User: The target is hemerythrin from Gammaproteobacteria, and its sequence is METSHTLAPALGNPEIDSDHANFEQLLHQVLEASNAEFPALFRQLADEVKAHFERENQLMEESQYPAIAEHRGEHRRVLGDFEQFLTRLDRGRINFCRAYAMETLPGWFSLHVTTMDAALVQHLKVYSDIVHEAS
The starting binder is a nanobody, and its sequence is QVQLAESGGGLVQPGGSLRLSCSASGGTSGILVMGWYRQAPGKQRELVASIIVRRSDITNYADSVKGRFTISRDNVEKRVYLEMNNLKPEDTAVYYCNAEVFPSEYWGQGTQVTVSS

Modelled complex:
């Protein structure tokens, strides 16, 4: 079941908004998962986050985003956190990963979208306008 | 730093019961998960039970103890308990309290549980 944009608003960029909706849908599934289901769903969530960050990083490079260093730094920090949790998941520490998904990810996502991703989307709109005028 | 202190271990006959307690002190506000692990001689330390201590009190148990052991917590004092019923000789081990505060984890010194006739 798709539940788009319940933790953070749509920003007006189709690719970014789609990725954010996918994240929210997977996070919901993770939060409802049984102990048997949780490891596969949490790994899927981590994979989707990595792919989303790669797509955003490419958008930032292509548009010469001035704050790219800070934004990619946050992406690297979050991926580093996921690697630590995935290591623990491999050792059967399901509740440690579940606590992260319950207590940390929703707030982080809401803040990241409404601050860093919103600024990126605003920049992408300006960049798009410049390209159109030059053509 | 988090300090963990276990109590409640001892010698018990098969079929008996024990209640382990673990108190956490120091920098306890960041604890997300507490749990009990055990280590028998010559074996690796293994999960027995864990509980998310921030909200929901979601629990997880090793298959070998389901239905016999219950983990719980004190809402106020950062303390967790392990109620152990219908104890078997196979439950003989040193039991360790664990607290997870990302990215670190902390261990108690352990308390011996011996199940013997």
């Amino acid at each position: 079941m798709e539940t788009s944009h319940t933790l953070a608003p749509a920003l007006g960029n189709p690719e970014i908004d789609s990725d954010h909706a996918n994240f929210e849908q997977l996070l919901h599934q993770v939060l409802e998962a049984s102990n048997a289901e949780f490891p596969a769903l949490f790994r899927q969530l981590a994979d989707e986050v990595k792919a989303h960050f790669e797509r955003e990083n490419q958008l930032m490079e292509e548009s010469q985003y001035p704050a790219i260093a800070e934004h990619r730094g946050e992406h690297r920090r979050v991926l580093g956190d996921f690697e630590q949790f995935l290591t623990r998941l491999d050792r059967g520490r399901i509740n440690f990963c579940r606590a992260y998904a319950m207590e940390t990810l929703p707030g982080w996502f809401s803040l990241h979208v409404t601050t860093m991703d919103a600024a990126l989307v605003q920049h992408l709109k300006v960049y798009s306008d410049i390209v159109h005028e030059a053509s | 730093q988090v300090q963990l202190a276990e109590s409640g271990g001892g010698l018990v006959q098969p079929g008996g019961s024990l209640r382990l307690s673990c108190s956490a002190s120091g920098g306890t506000s960041g604890i997300l998960v507490m749990g009990w692990y055990r280590q028998a001689p010559g074996k690796q330390r293994e999960l027995v039970a864990s509980i998310i201590v921030r909200r929901s009190d979601i629990t997880n148990y090793a298959d070998s103890v389901k239905g016999r052991f219950t983990i719980s917590r004190d809402n106020v004092e950062k303390r967790v308990y392990l109620e152990m019923n219908n104890l078997k000789p196979e439950d003989t081990a040193v039991y360790y309290c664990n607290a997870e505060v990302f990215p670190s984890e902390y261990w108690g010194q352990g308390t011996q549980v011996t199940v013997s006739s």
Where does the binder sit, and how solid is that picture?

Advisor: It sits on a mostly helical face. On the target, N95, F96, A99, M102 and E103 form a strip that meets the binder's first two binding loops, CDR1 and CDR2. The third loop, CDR3, reaches D81, F85, R88 and R93. In the starting design, L32 and V33 of CDR1 and I52 and I58 of CDR2 supply greasy contact, R55 pairs with the target's E103, and E100 and E105 of CDR3 form salt bridges with the target's R93. Numbers simply count along each chain, not by an antibody scheme. Nothing here has been made or tested in a laboratory: the structures and the binding outcomes alike are computed.

User: Take the starting design as the reference. True or false: V to A at position 101 would boost the binder's affinity for the target.

Advisor: V101 is in CDR3 and has no steady contact with the target. True; predicted affinity goes up, and A101 joins the reference. The alanine only grazes the target's F96, so the contacts hardly explain the gain. A smaller side chain may let the loop settle more easily, but that is a guess.

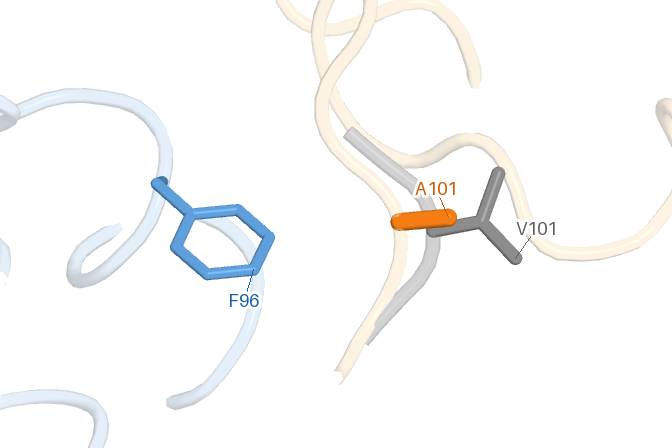
V to A at position 101, with the old side chain in gray, the new one in orange and the target's F96 in blue. In every panel, a dashed line is a polar contact in that particular model; only those that persist from model to model count as bonds in the text.

User: Now a double mutant: V to I at position 33 and I to L at position 58. Does it show enhanced affinity over the reference?

Advisor: V33, in CDR1, lies against the target's N95 and F96. I58, in CDR2, touches R98 and M102 with its side chain, while its backbone hydrogen-bonds to N95. No, predicted affinity is diminished, and by a wide margin. The model can't place this mutant reliably on the target, so there are no new contacts to read. All four residues are greasy, so greasiness alone isn't enough here; shape probably matters, though the pair doesn't show which change does the harm.

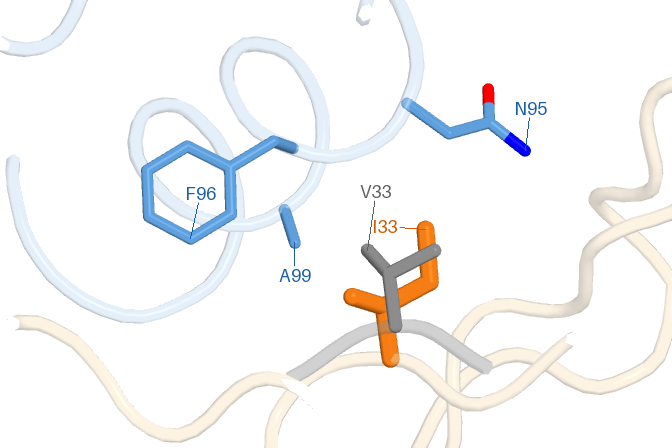
V to I at position 33, near the target's N95, F96 and A99.

User: Assess whether the mutant with L to F at position 32 and I to T at position 52 is likely to gain or lose affinity.

Advisor: In the reference, L32 of CDR1 rests on the target's F96 and A99, and I52 of CDR2 covers N95, R98 and A99. The mutant is predicted to lose affinity. F32 keeps both of its neighbors, but T52 makes only slight contact with N95 and A99. The backbone of R55 gains a hydrogen bond to E103, which doesn't make up the difference. Threonine is smaller and more polar than isoleucine, so lost greasy contact is a plausible reason, though F32 could share the blame.

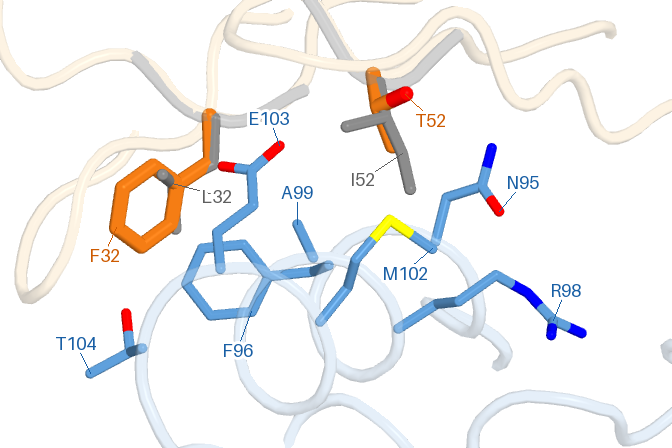
L to F at position 32 and I to T at position 52, with the target's N95, F96, R98, A99, M102, E103 and T104.

User: Tag this mutant as better, worse or tie: I to L at position 52 with R to K at position 54.

Advisor: I52 still covers N95, R98 and A99 on the target, while R54, also in CDR2, now only brushes E103. Better, by prediction, and both changes enter the reference. L52 keeps N95 and A99 but gives up R98. K54 settles against E103, and R55 now reaches M102, while the backbone of I58 loses its hydrogen bond to N95. A positive lysine beside a negative glutamate is a sensible match, and leucine keeps position 52 greasy. The two changes came together, so the gain can't be divided between them.

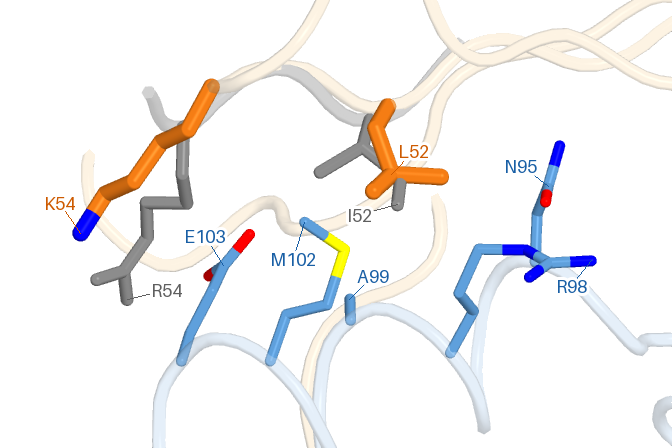
I to L at position 52 and R to K at position 54, near the target's N95, R98, A99, M102 and E103.

User: With L52 and K54 in the reference, true or false: G to R at position 30 plus L to Y at position 32 would boost affinity.

Advisor: G30, in CDR1, touches nothing steadily, and L32 rests on the target's F96 and A99. False; predicted affinity stays level, and the reference is unchanged. The new contacts look rich: R30 hydrogen-bonds to T104, and Y32 does too while spreading over F85, F96, A99, Y100 and E103. But V33 and S50 lose their contacts with N95, and Y37 no longer lies against R93. The likely reading is that gains at one edge are paid for elsewhere.

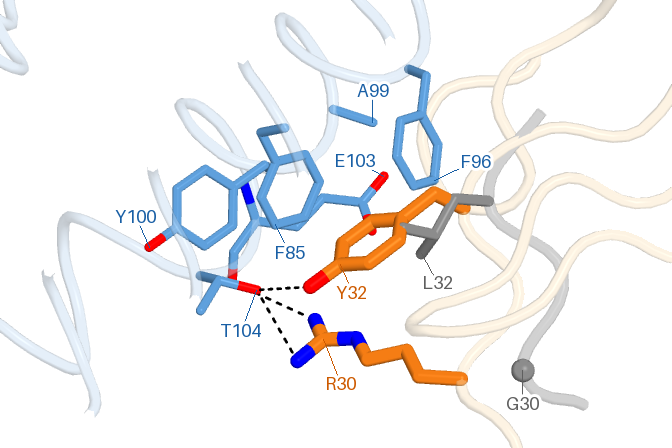
G to R at position 30 and L to Y at position 32, with the target's F85, F96, A99, Y100, E103 and T104.

User: Does L to F at position 32, made alone, show enhanced affinity over the reference?

Advisor: The leucine being replaced touches the target's F96 and A99. No, predicted affinity is diminished. F32 keeps A99 but loses F96, and E100 in CDR3 no longer lies against R93. Both side chains are greasy, so size is the likelier problem: the larger phenylalanine seems to fit this spot less well.

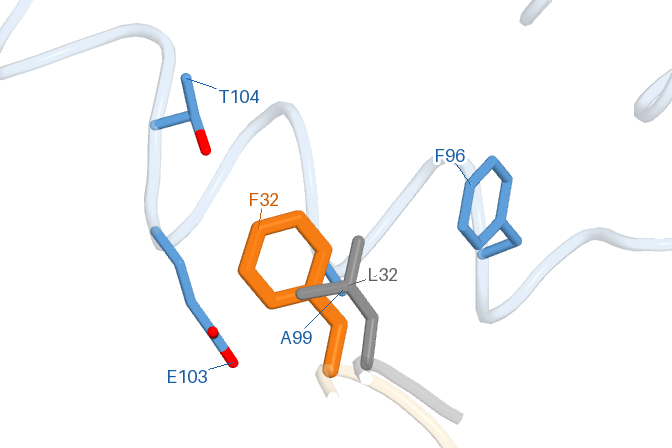
L to F at position 32, near the target's F96, A99, E103 and T104.

User: And L to Y at position 32, without the arginine at 30: is it likely to gain or lose affinity?

Advisor: The starting point is the same, with L32 on the target's F96 and A99. It is predicted to lose affinity. Y32 now lies against E103 instead, and R55 gives up M102. Trading greasy neighbors for a charged one probably costs more than it returns. The same tyrosine held level when R30 came with it, so the arginine may offset some of the cost in that setting.

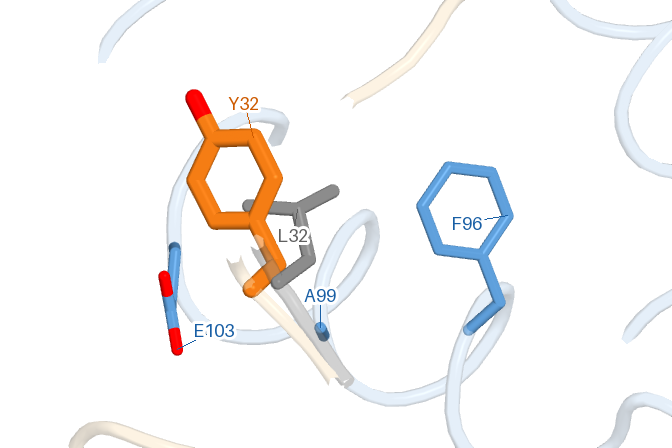
L to Y at position 32, near the target's F96, A99 and E103.

User: Tag the mutant with I to S at position 51 and P to Y at position 103: better, worse or tie?

Advisor: I51, in CDR2, only skims the target's N95. P103, in CDR3, has a backbone hydrogen bond to R88. Better, by prediction, so S51 and Y103 join the reference. S51 still only skims N95, but Y103 lies against D81 and hydrogen-bonds to it. The backbone link to R88 passes to F102, which turns toward Y100 and away from D81, Q84 and F96. The backbone of S50 also gains a hydrogen bond to N95. A tyrosine can offer both an aromatic face and a polar hydroxyl, which suits a spot beside an aspartate. The contacts point to position 103, but the pair was never split.

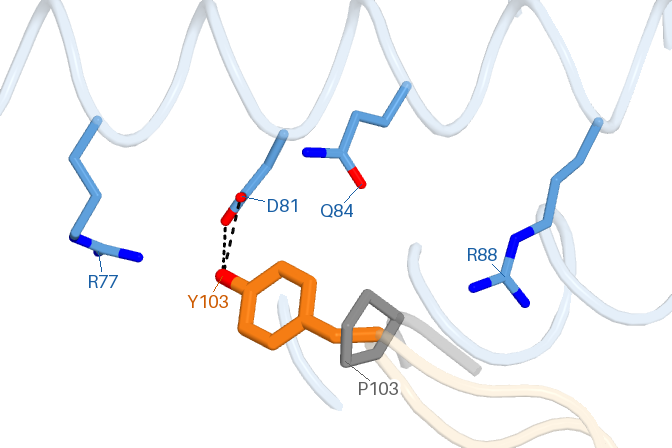
P to Y at position 103, with the target's R77, D81, Q84 and R88.

User: True or false: against this updated reference, G to R at position 30 with R to Y at position 55 would boost affinity.

Advisor: G30 has no steady contact, and R55 of CDR2 just grazes the target's M102. False; predicted affinity stays level. R30 finds no steady partner, while Y55 lies against M102 and E103. The added contact brings no predicted gain, and the contacts don't say why.

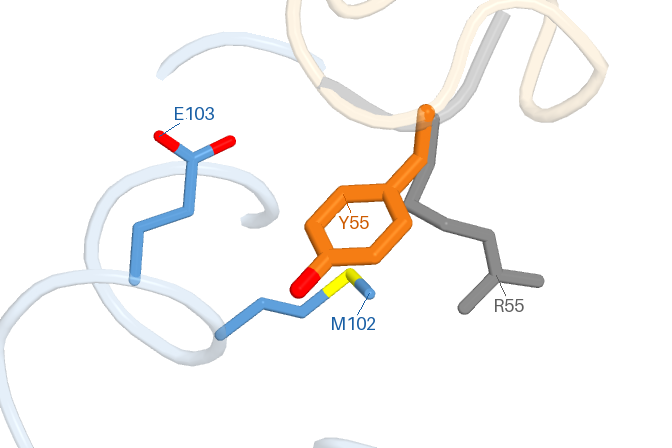
R to Y at position 55, near the target's M102 and E103.

User: Does G to R at position 30 with S to D at position 104 show enhanced affinity over the reference?

Advisor: G30 again touches nothing steadily, and S104 of CDR3 only brushes the target's R88. No, the predicted affinity is comparable. R30 still has no steady contact, and D104 meets R88 as lightly as the serine did. An acid near an arginine sounds promising, but with so slight a contact the charge probably has little to work on.

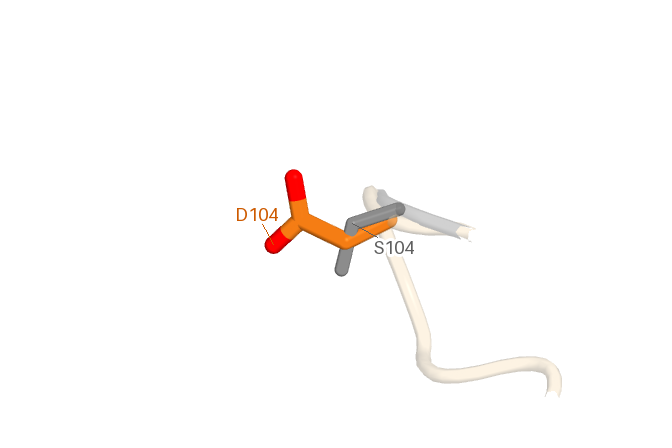
S to D at position 104, with no target residue close enough to be drawn.

User: Assess Y to E at position 103: likely to gain or lose affinity?

Advisor: Y103 lies against the target's D81 and hydrogen-bonds to it. The mutant is predicted to lose affinity. E103 on the binder has no steady contact, and F102 shifts from T104 toward D81. Glutamate and aspartate are both normally negative, so repulsion, along with the loss of the aromatic ring, is a likely reason.

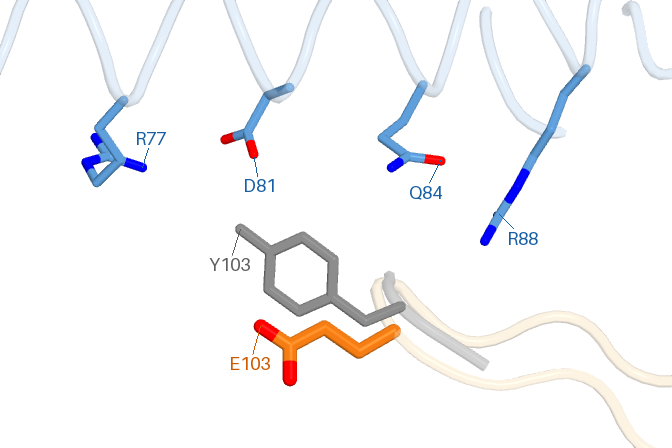
Y to E at position 103, near the target's R77, D81, Q84 and R88.

User: Tag R to Y at position 55, this time on its own: better, worse or tie?

Advisor: R55 merely grazes the target's M102 in the reference. Tie, by prediction. Y55 again lies against M102 and E103, just as it did beside R30, and again there is no gain. This position seems to accept either side chain, perhaps because it adds little to binding in the current design.

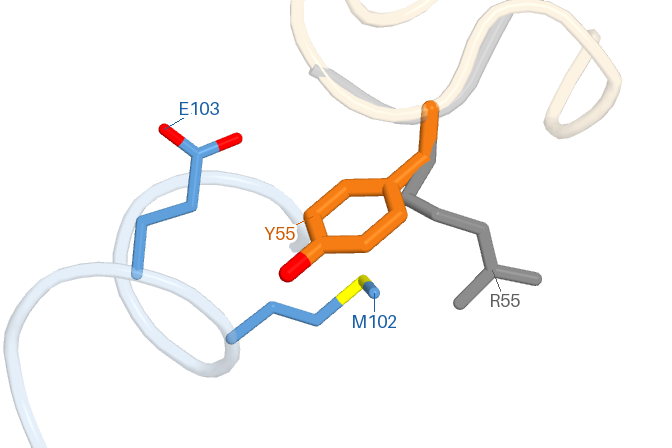
R to Y at position 55, made alone, with the target's M102 and E103.

User: True or false: returning A to V at position 101, together with F to L at position 102, would boost affinity.

Advisor: A101's backbone hydrogen-bonds to the target's R88. F102's backbone does the same, and its ring touches F85, Y100 and T104. False; predicted affinity stays level. Both backbone hydrogen bonds survive, but L102 keeps only F85. Losing two ring contacts might be expected to hurt, so the contacts don't fully explain the tie. The surviving backbone bonds may help to hold the loop in place.

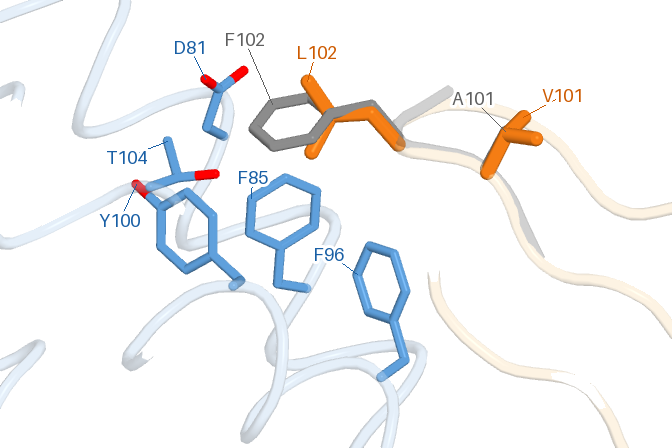
A to V at position 101 and F to L at position 102, near the target's D81, F85, F96, Y100 and T104.

User: Does the mutant with R to V at position 55 and Y to K at position 103 show enhanced affinity over the reference?

Advisor: R55 grazes M102, while Y103 holds D81 by contact and a hydrogen bond. No, predicted affinity is greatly diminished. V55 still only grazes M102. K103 makes just slight contact with D81, Q84 and R88, and F102 moves from T104 to D81. Lysine could attract D81, but it also sits near the positive R88, which may cancel the benefit. V55 can't be cleared, since the two changes came together.

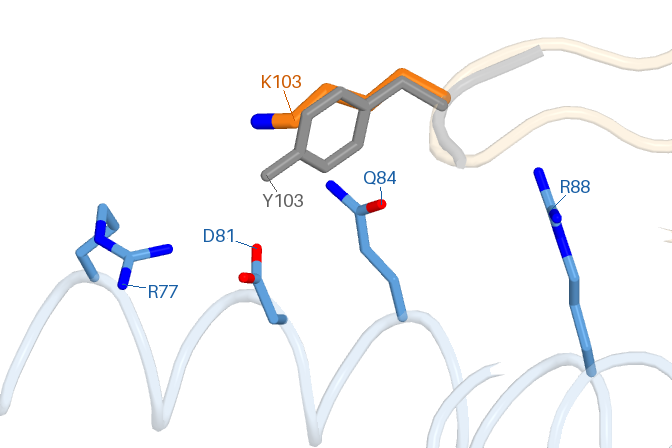
Y to K at position 103, with the target's R77, D81, Q84 and R88.

User: Is the mutant with Y to K at position 103 and E to W at position 105 likely to gain or lose affinity?

Advisor: Y103 holds D81, and E105, also in CDR3, forms a salt bridge with the target's R93. It is predicted to lose affinity, and heavily. K103 only brushes R88, and W105 lies against R93 without the charge pairing. L52 gains contact with R98, and F102 again swaps T104 for D81. Losing a negative partner for R93 while adding a positive charge near R88 is a plausible double cost, though the shares can't be separated.

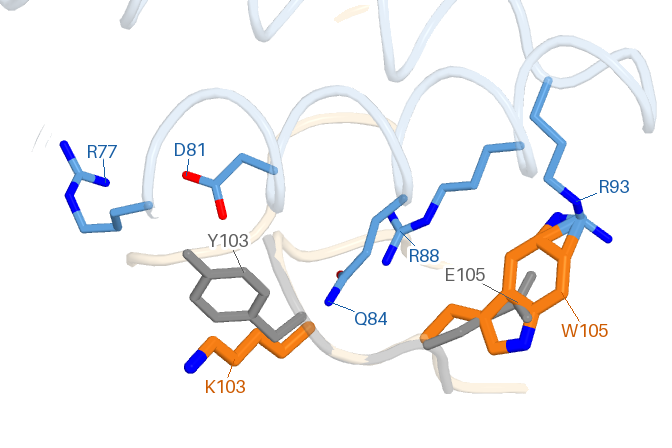
Y to K at position 103 and E to W at position 105, near the target's R77, D81, Q84, R88 and R93.

User: Tag the mutant with L to N at position 32 and L to S at position 52: better, worse or tie?

Advisor: L32 now rests on the target's F96, and L52 covers N95 and A99. Worse, by a wide predicted margin. N32 still touches F96, but S52 leaves N95 and A99 for a hydrogen bond to E103. Y37 swaps its hydrogen bond to R93 for one to N95, and the backbones of S50 and T59 lose theirs to N95 and N35. Two greasy side chains became small polar ones on a partly greasy surface, which probably explains much of the loss.

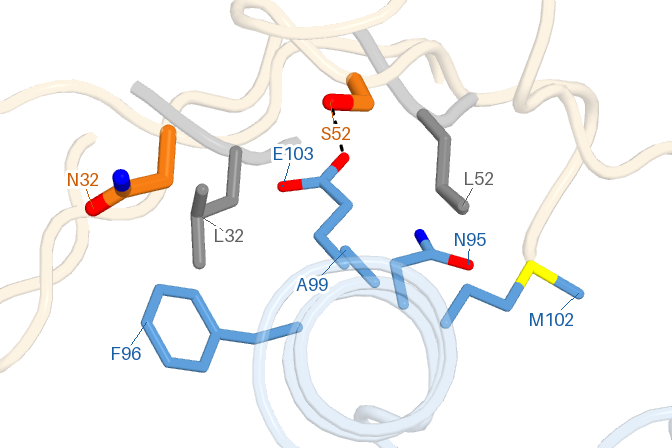
L to N at position 32 and L to S at position 52, with the target's N95, F96, A99, M102 and E103.

User: Which design stands as the overall best?

Advisor: It is the reference carrying S51, L52, K54, A101 and Y103, predicted to bind far better than the starting design. Its full sequence is QVQLAESGGGLVQPGGSLRLSCSASGGTSGILVMGWYRQAPGKQRELVASSLVKRSDITNYADSVKGRFTISRDNVEKRVYLEMNNLKPEDTAVYYCNAEAFYSEYWGQGTQVTVSS

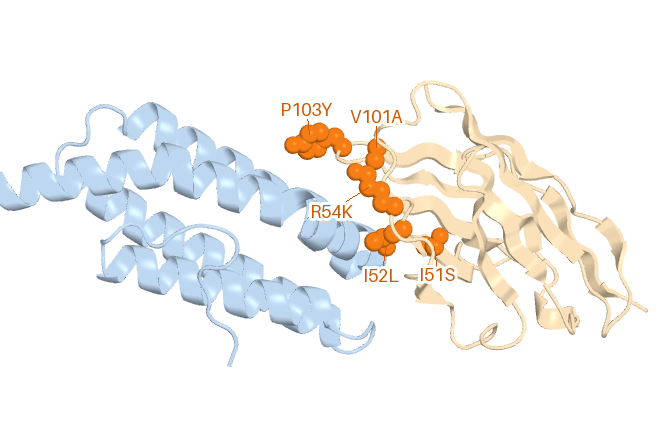
The whole final complex, with the target in pale blue, the binder in pale orange and the side chains that differ from the start as orange spheres.

User: So what does this target want from a binder?

Advisor: The predictions favor a greasy center with charged and polar contacts around it. At position 32, leucine is the safest choice beside F96: phenylalanine and tyrosine each lose when made alone, and asparagine falls in a badly losing pair. Position 52 favors leucine or isoleucine over N95 and A99, since threonine and serine appear only in losing pairs. V33 and I58 are best left as they are, because changing both is very costly, even to similar residues.

In CDR3, position 103 favors tyrosine beside D81. Glutamate loses there on its own, and lysine appears in two heavily losing pairs. Keeping E105 opposite R93 is sensible, as is keeping E100, which bridges R88 and R93 in the final model but was never varied. Lysine at 54 suits E103, though its benefit was never isolated from that of L52. Alanine at 101 helped at first, yet valine came back alongside L102 at no net cost, so that preference is weak.

Positions 30, 55 and 104 look more forgiving, and new contacts there bring no predicted gain. The broader lesson is to avoid polar replacements in the greasy center, an acid beside D81, and the loss of negative partners for R93. A longer list of contacts doesn't by itself promise a better binder.